# Changing a nanobody against D-alanyl-D-alanine dipeptidase

The target is D-alanyl-D-alanine dipeptidase from Actinomycetes.

Target sequence: MRLVDVRRDSRLLVDERKWQDSAGAFANLRKGVLDRLFKAQTLLPEGMRLLFVEGYRPPSLQRHYFDEYAHQLRTDHPDWSLEQVRSAASRYVSPPEIAPHSAGAAVDLTLADADGRELDMGTRMNATPEESADACYTQADNISGGARSHRDILSTALTTAGLVNYPTEWWHWSYGDRYWALMTGAETAHYGPRELD

Starting nanobody: QVQLQESGGGLVQPGGSLRLSCAASGSTSSIFFMGWYRQVPGKERELVATITSFGSTRFADSARGRFTISRGNAKNTVYLQMNNLKPEDTAVYYCWSASLYTTSPRTWGQGTQVTVSS

Folding the sequences together gives this model.
Amino acid sequence: MRLVDVRRDSRLLVDERKWQDSAGAFANLRKGVLDRLFKAQTLLPEGMRLLFVEGYRPPSLQRHYFDEYAHQLRTDHPDWSLEQVRSAASRYVSPPEIAPHSAGAAVDLTLADADGRELDMGTRMNATPEESADACYTQADNISGGARSHRDILSTALTTAGLVNYPTEWWHWSYGDRYWALMTGAETAHYGPRELD
Amino acid sequence: QVQLQESGGGLVQPGGSLRLSCAASGSTSSIFFMGWYRQVPGKERELVATITSFGSTRFADSARGRFTISRGNAKNTVYLQMNNLKPEDTAVYYCWSASLYTTSPRTWGQGTQVTVSS
């Protein structure tokens, strides 16, 4: 089951500004997930569009992000054991062995207006709990009413399309991975971590 | 390992209510998911409700609007409040849990019988 490059389909806005990788790993996704993003886009209010930021993440990059966050936690909590650090880090950054982005199953998404301008979601994408006072949590109440409304719009569209949210990251949604299977009651995941071809 | 113990099942008339409880013990710090499945004899287990360690919930279509799920103050107990019960809700209800951090399979309780009958 192949990944597809979402940039080949103009129905989805893609934010390429962050990425300088000519291979475009970030723009890859399982077809089953992409089809659900098209469904979710049809459910948005007039004048709003999904803005795709990141899909597939190579396992090595996921390990780098996990290790980086774990290192920060060890610095902030020098008395913690390695197990405590790994457990705490895993609540916010998936270990690479089970990472939904490395399965091509997860997307980091935001909303844009008709002109392609990002809507206010209350925090930047990838804000940590520490830097945002937990405002990165999807259900946070320490964000403006406008940002709350935008998160609810995104969440309703994606949930209706069959995706599930990771609750500490308003931007992170997945379908067909282990988190999705456990959340929805599917017997097994459809997708697991893999290398890019 | 995690052990799960259900309670609160029983016989109830149609339209009635029951509250199921599930207490987790053992290595409970690893638990990310808790919730309930049910099984009618001769059929596969089916998800009823899920709750995460951050309080996010999901319900099967058959349960939505009639059932609620919550965690206790210590977070090691999960409750299923079942209202407006129907004969088709008759089943063995299983508490389940899972870690997010590993690929270990779901952990199951022993089950508690719910019977909805006149």

Every complex here is a computed model, and every binding outcome is a prediction rather than a measurement.

## F54L

The F54L design is predicted to perform on par with the starting nanobody, which stays the best design so far. In CDR2, F54 rests against the target's loop residues Y137, P167 and T168. Leucine keeps the last two and trades Y137 for Y166, so another sizeable hydrophobic side chain seems adequate at this stage.

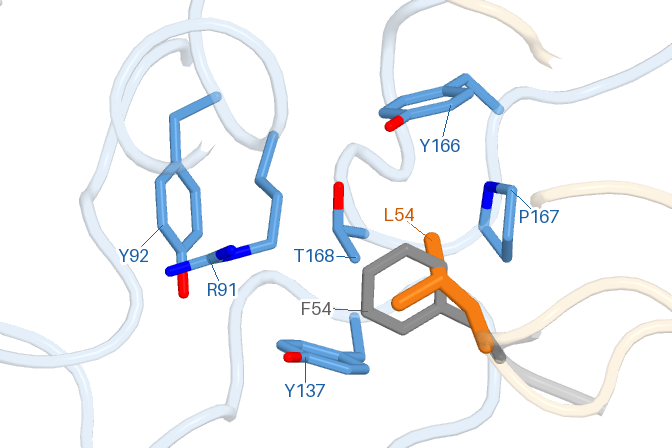
F54L, with the old side chain in gray, the new one in orange, and target residues including Y137, Y166, P167 and T168 in blue. These views use one predicted model apiece and draw its polar contacts as dashes; only those that persist from model to model count as bonds in the text.

## S29F

S29F makes for a far better predicted binder and is carried forward. The CDR1 serine has no lasting contact, whereas phenylalanine lies against Q84 and S87 on a target helix, and its backbone hydrogen bonds to S87. CDR2 also engages more: binder S53 bonds to target R91, and binder F54 adds target Y92 and Y166. The new ring may anchor this side of the interface.

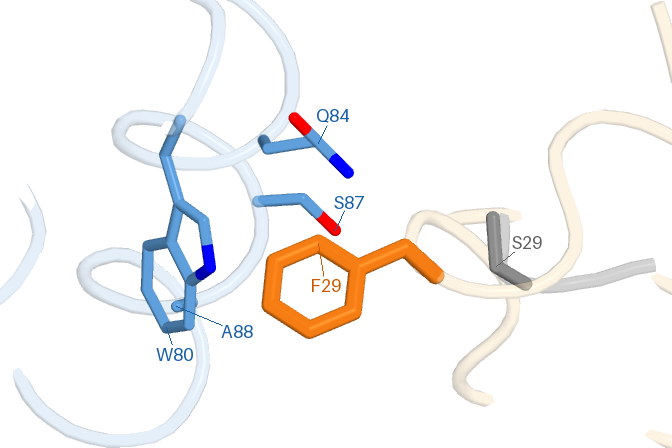
S29F beside target W80, Q84, S87 and A88.

## S104D

Predicted binding after S104D is much weaker than for the best design so far. In CDR3, S104 hydrogen bonds through its backbone to target R178. An acid near an arginine sounds attractive, but this design cannot be placed reliably on the target. Aspartate might disturb the loop's shape, though there are no contacts to confirm that.

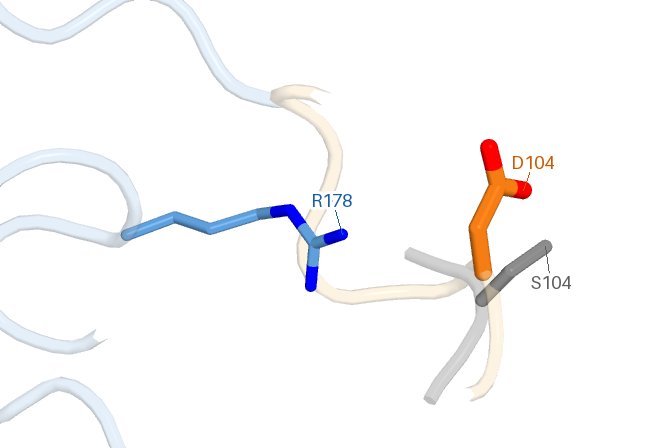
S104D overlaid on the earlier design's pose, with target R178.

## S53D

The computed call for S53D is a gain, and it joins S29F in the best design so far. This CDR2 position goes from a hydrogen bond with target R91 to a salt bridge, and the charge pairing likely explains the benefit. Elsewhere, binder R106 gains a bond to the backbone of target A181, while binder F32 and L100 lose contacts with target Y179 and R178, respectively.

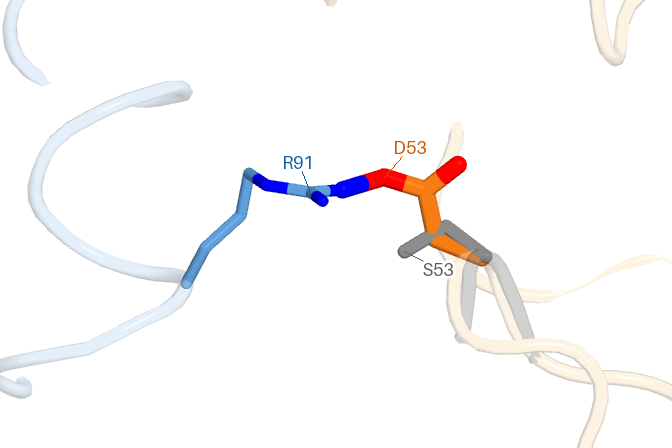
S53D next to target R91.

## P105G

For modelled binding, P105G is neutral, so proline stays. Neither residue makes a stable target contact from this CDR3 position, and the extra backbone freedom of glycine appears to matter little.

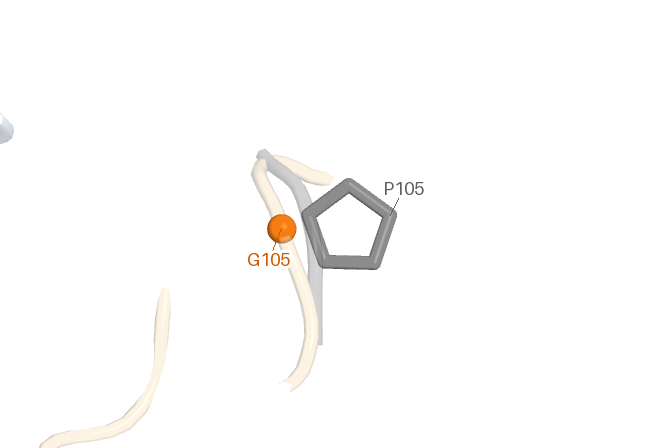
P105G, with no target residue near enough to draw.

## F54V

The F54V design is predicted to perform far worse than the best design so far. By now, binder F54 touches target R91, Y92, Y137, Y166, P167 and T168. Valine holds only P167 and T168, and binder T50 and T52 come away from target M183. The short, branched side chain probably cannot span the patch.

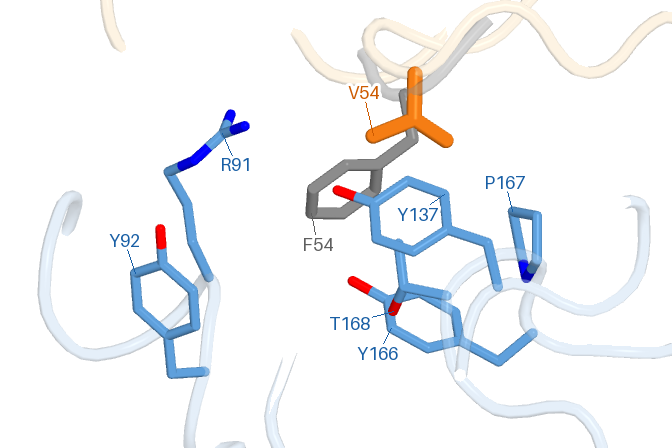
F54V among target R91, Y92, Y137, Y166, P167 and T168.

## F29Y

F29Y makes for an essentially unchanged binder in the prediction and is not kept. In the best design so far, F29 lies along target E83, Q84 and S87. Tyrosine no longer packs against S87 but retains the backbone bond to it and the other contacts. The shared ring seems to do the work, with no net benefit from the hydroxyl.

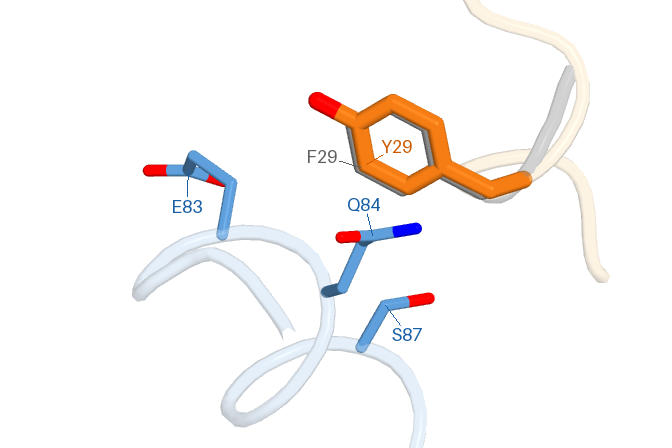
F29Y alongside target E83, Q84 and S87.

## Y101G

Binding after Y101G is expected to be much weaker. This CDR3 tyrosine sits against E83, R86 and S87 on the target helix, hydrogen bonding to E83 and, through its backbone, to R86. The glycine design yields no trustworthy bound arrangement. Removing the side chain plausibly costs packing and loosens the loop.

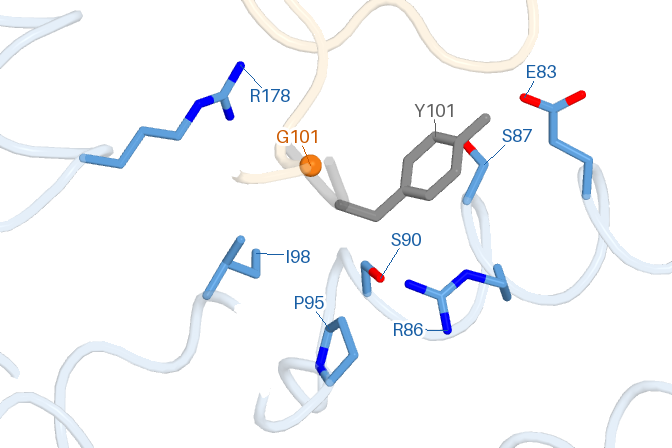
Y101G overlaid on the earlier design's pose, near target E83, R86 and S87.

## Y101Q

The predicted call for Y101Q is no change, and tyrosine is retained. Glutamine gives up target E83 but preserves the backbone bond to R86 and the packing against R86 and S87. That suggests the E83 hydrogen bond is dispensable, provided a suitable side chain still covers the helix.

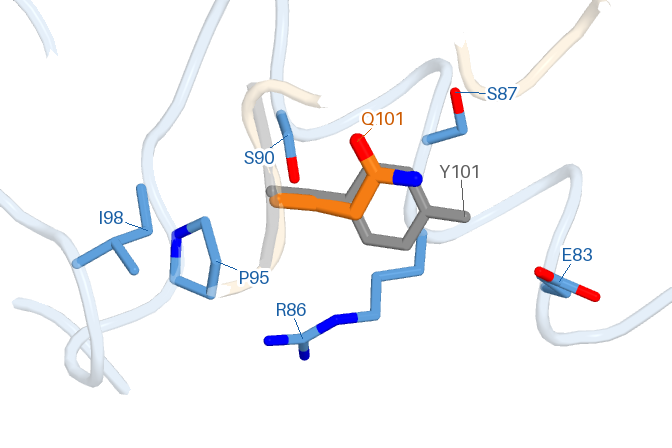
Y101Q with nearby target residues, including E83, R86 and S87.

## F54Q

For predicted binding, F54Q is strongly detrimental. Glutamine touches and hydrogen bonds to target Y166 but loses the rest of the ring's contacts. Binder T52 also leaves target M183, and binder R106 loses its bond to target A181. A polar contact appears to be a poor exchange for broad hydrophobic packing here.

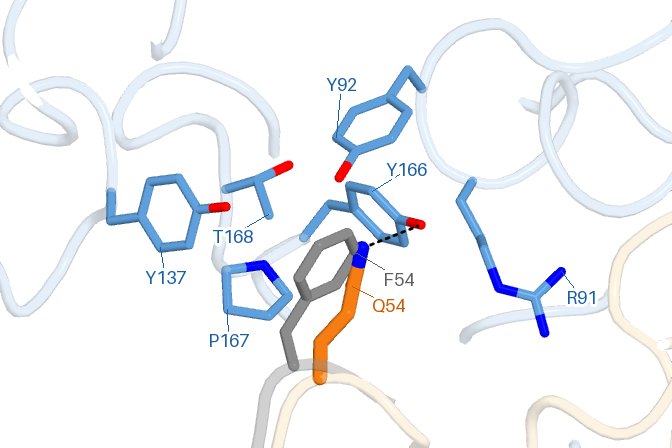
F54Q amid target R91, Y92, Y137, Y166, P167 and T168.

## D53G

In the model, the D53G design performs worse than the best design so far. Glycine manages a backbone hydrogen bond to target R91, and binder F32 now leans on that arginine, but the salt bridge is gone. Aspartate outperforms both serine and glycine here, which points to the value of its charge.

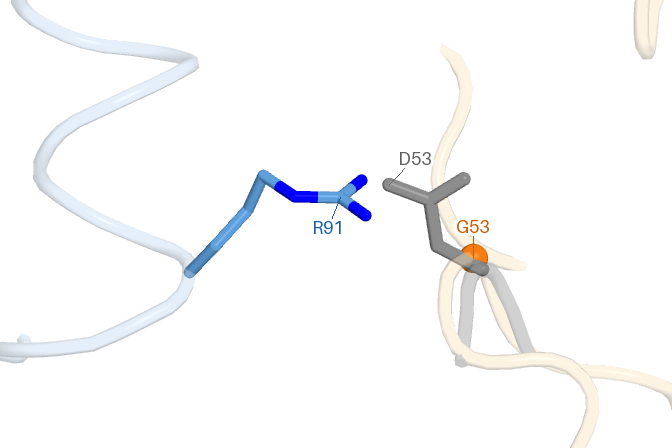
D53G beside target R91.

## S30Y

S30Y makes for a worse predicted binder. The CDR1 serine only grazes target S87, while tyrosine presses against both E83 and S87. Binder Y101 loses its hold on E83, so the two rings may be competing for space. Y101Q gives up E83 without penalty, however, so that loss alone does not explain the result.

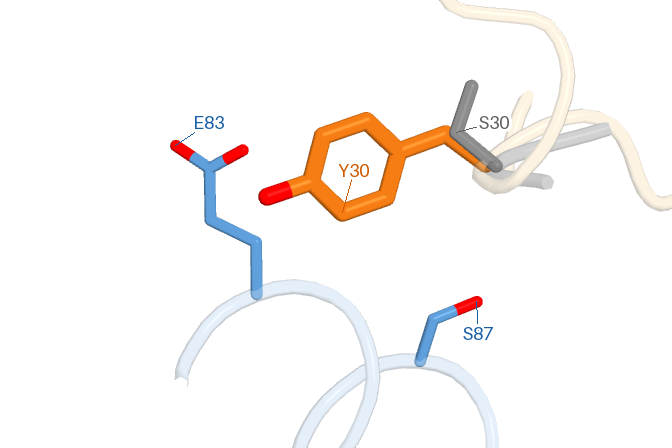
S30Y near target E83 and S87.

## S99Y

Computed binding after S99Y is about the same, so serine stays. Either residue bonds to target R178 through the CDR3 backbone, and the ring adds no contact of its own. Binder L100 gains a backbone bond to R178 while binder F29 loses its bond to target S87, and these shifts may cancel.

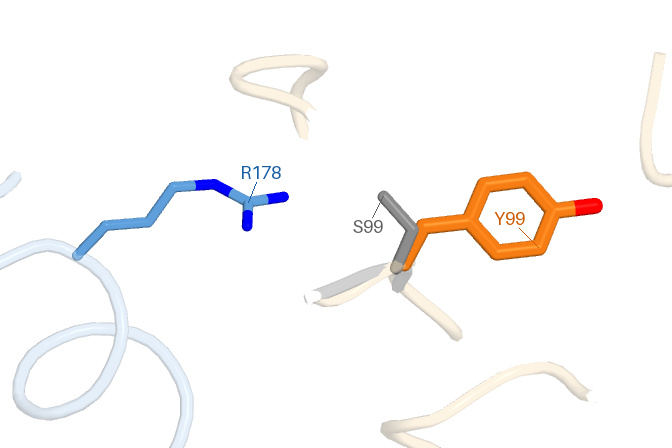
S99Y next to target R178.

## R106F

The predicted call for R106F is a large loss. This CDR3 arginine hydrogen bonds to the backbone of target A181 and A186 and rests on L182. Phenylalanine keeps the L182 contact, but its ring cannot donate those bonds, which is the likely problem. Binder S104 also loses its bond to target R178, and new CDR1 contacts with target R91 do not compensate.

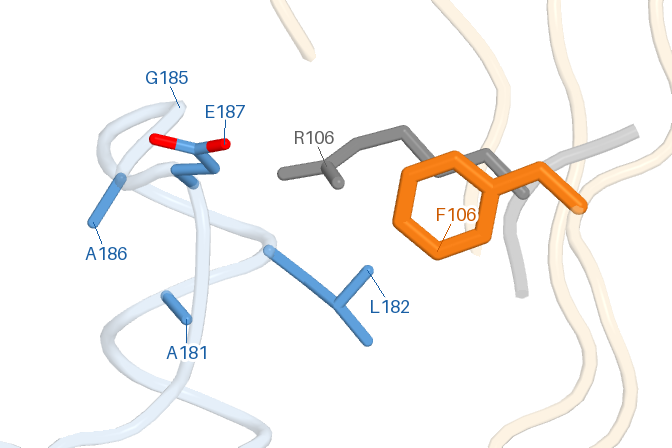
R106F with target A181, L182, G185, A186 and E187.

## S99F

For modelled binding, S99F is highly detrimental. The backbone bond to target R178 disappears, leaving phenylalanine only brushing I98 and R178, and binder F29 loses target Q84 and S87. Bulk alone cannot be the reason, since tyrosine is tolerated. The lost contacts fit the outcome, but do not reveal why such similar rings behave differently.

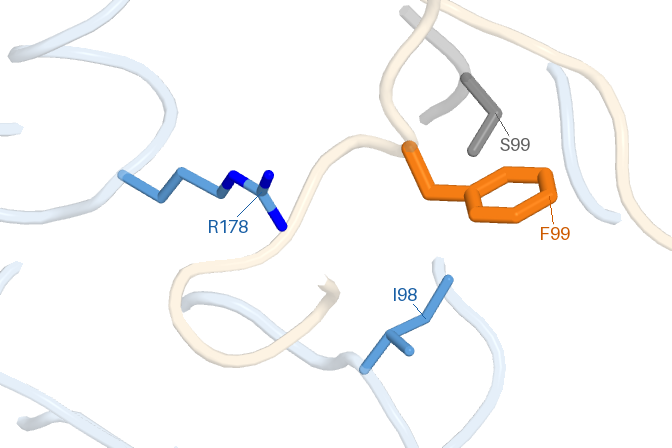
S99F near target I98 and R178.

## W96K

The W96K design is expected to perform far worse than the best design so far. At the base of CDR3, W96 lies against target L182, and with lysine there is no dependable model of the complex. Replacing a large aromatic with a flexible, charged chain may spoil that hydrophobic contact or the loop's own support.

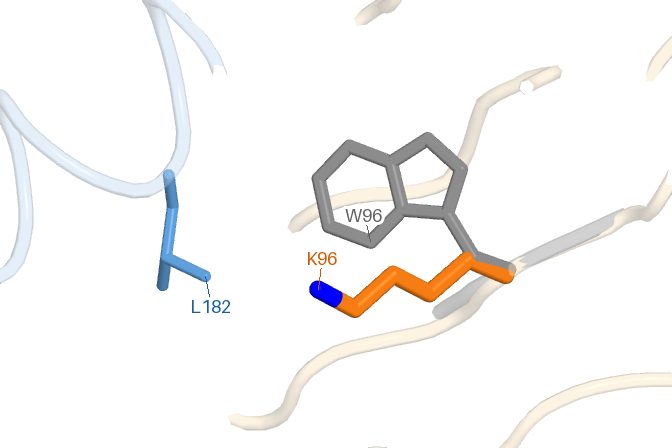
W96K overlaid on the earlier design's pose, with target L182.

## S30G

S30G leaves predicted binding about unchanged and is not adopted. Like serine, glycine makes only glancing contact with target S87. The serine side chain seems to contribute little, and both small residues fare better than tyrosine.

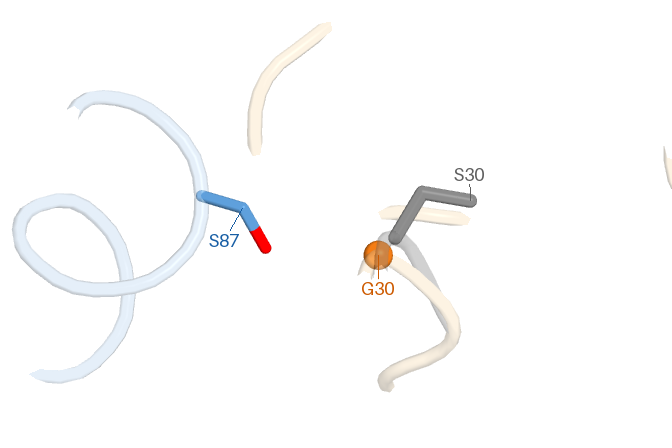
S30G beside target S87.

## Y101W

Predicted binding after Y101W is weaker. Tryptophan keeps the contacts with target R86 and S87, loses E83, and extends to S90 and P95. Glutamine also loses E83 at no cost, so the larger ring may simply fit less comfortably, though the contacts do not settle this.

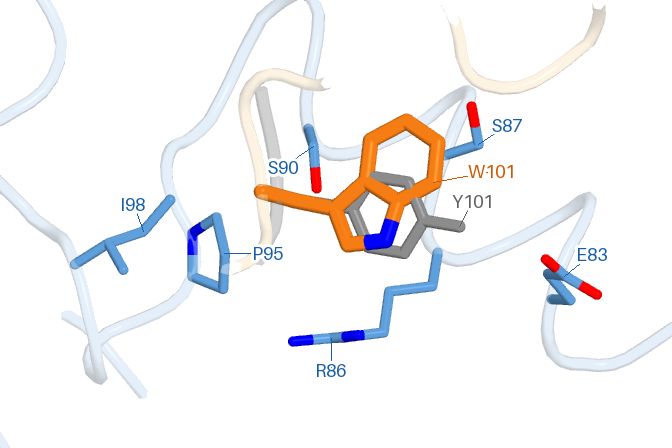
Y101W among target E83, R86, S87, S90, P95 and I98.

## The resulting design

The best design overall is S29F+S53D, which has a confidently modelled interface and is predicted to bind far better than the starting nanobody.

Final sequence: QVQLQESGGGLVQPGGSLRLSCAASGSTFSIFFMGWYRQVPGKERELVATITDFGSTRFADSARGRFTISRGNAKNTVYLQMNNLKPEDTAVYYCWSASLYTTSPRTWGQGTQVTVSS

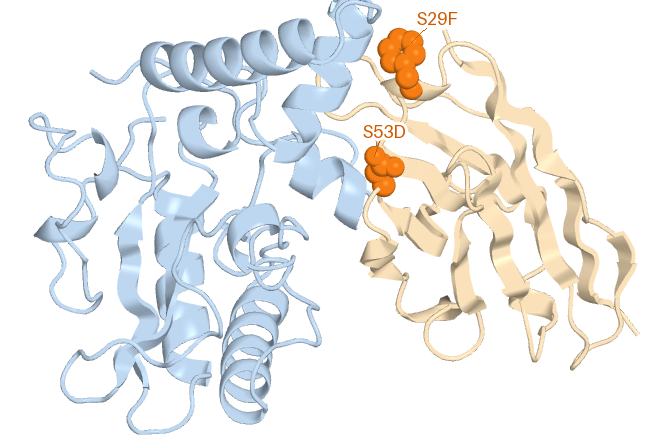
The whole complex, with the target in pale blue, the binder in pale orange and the S29F+S53D side chains as orange spheres.

## What this target wants from a binder

Along the target helix from E83 to R91, the predictions favor an aromatic ring at binder position 29, either phenylalanine or tyrosine, and aspartate at 53 to pair with R91. Binder position 101 does best with tyrosine or glutamine, and 30 with a small residue. Against the target patch around Y166 and P167, they favor phenylalanine at binder position 54. Leucine matches it in the starting design but is untested alongside S29F+S53D.

Around target R178 to A186, the predictions favor preserving the binder's W96 against L182, its R106 as a donor to the target backbone, and the CDR3 backbone bonds to R178.

The binder changes they argue against are valine or glutamine at 54, glycine at 53, tyrosine at 30, glycine or tryptophan at 101, lysine at 96, aspartate at 104, and phenylalanine at 99 or 106. Positions 99 and 104 deserve particular care: even where a residue meets the target only through its backbone, changing its side chain can sharply weaken predicted binding.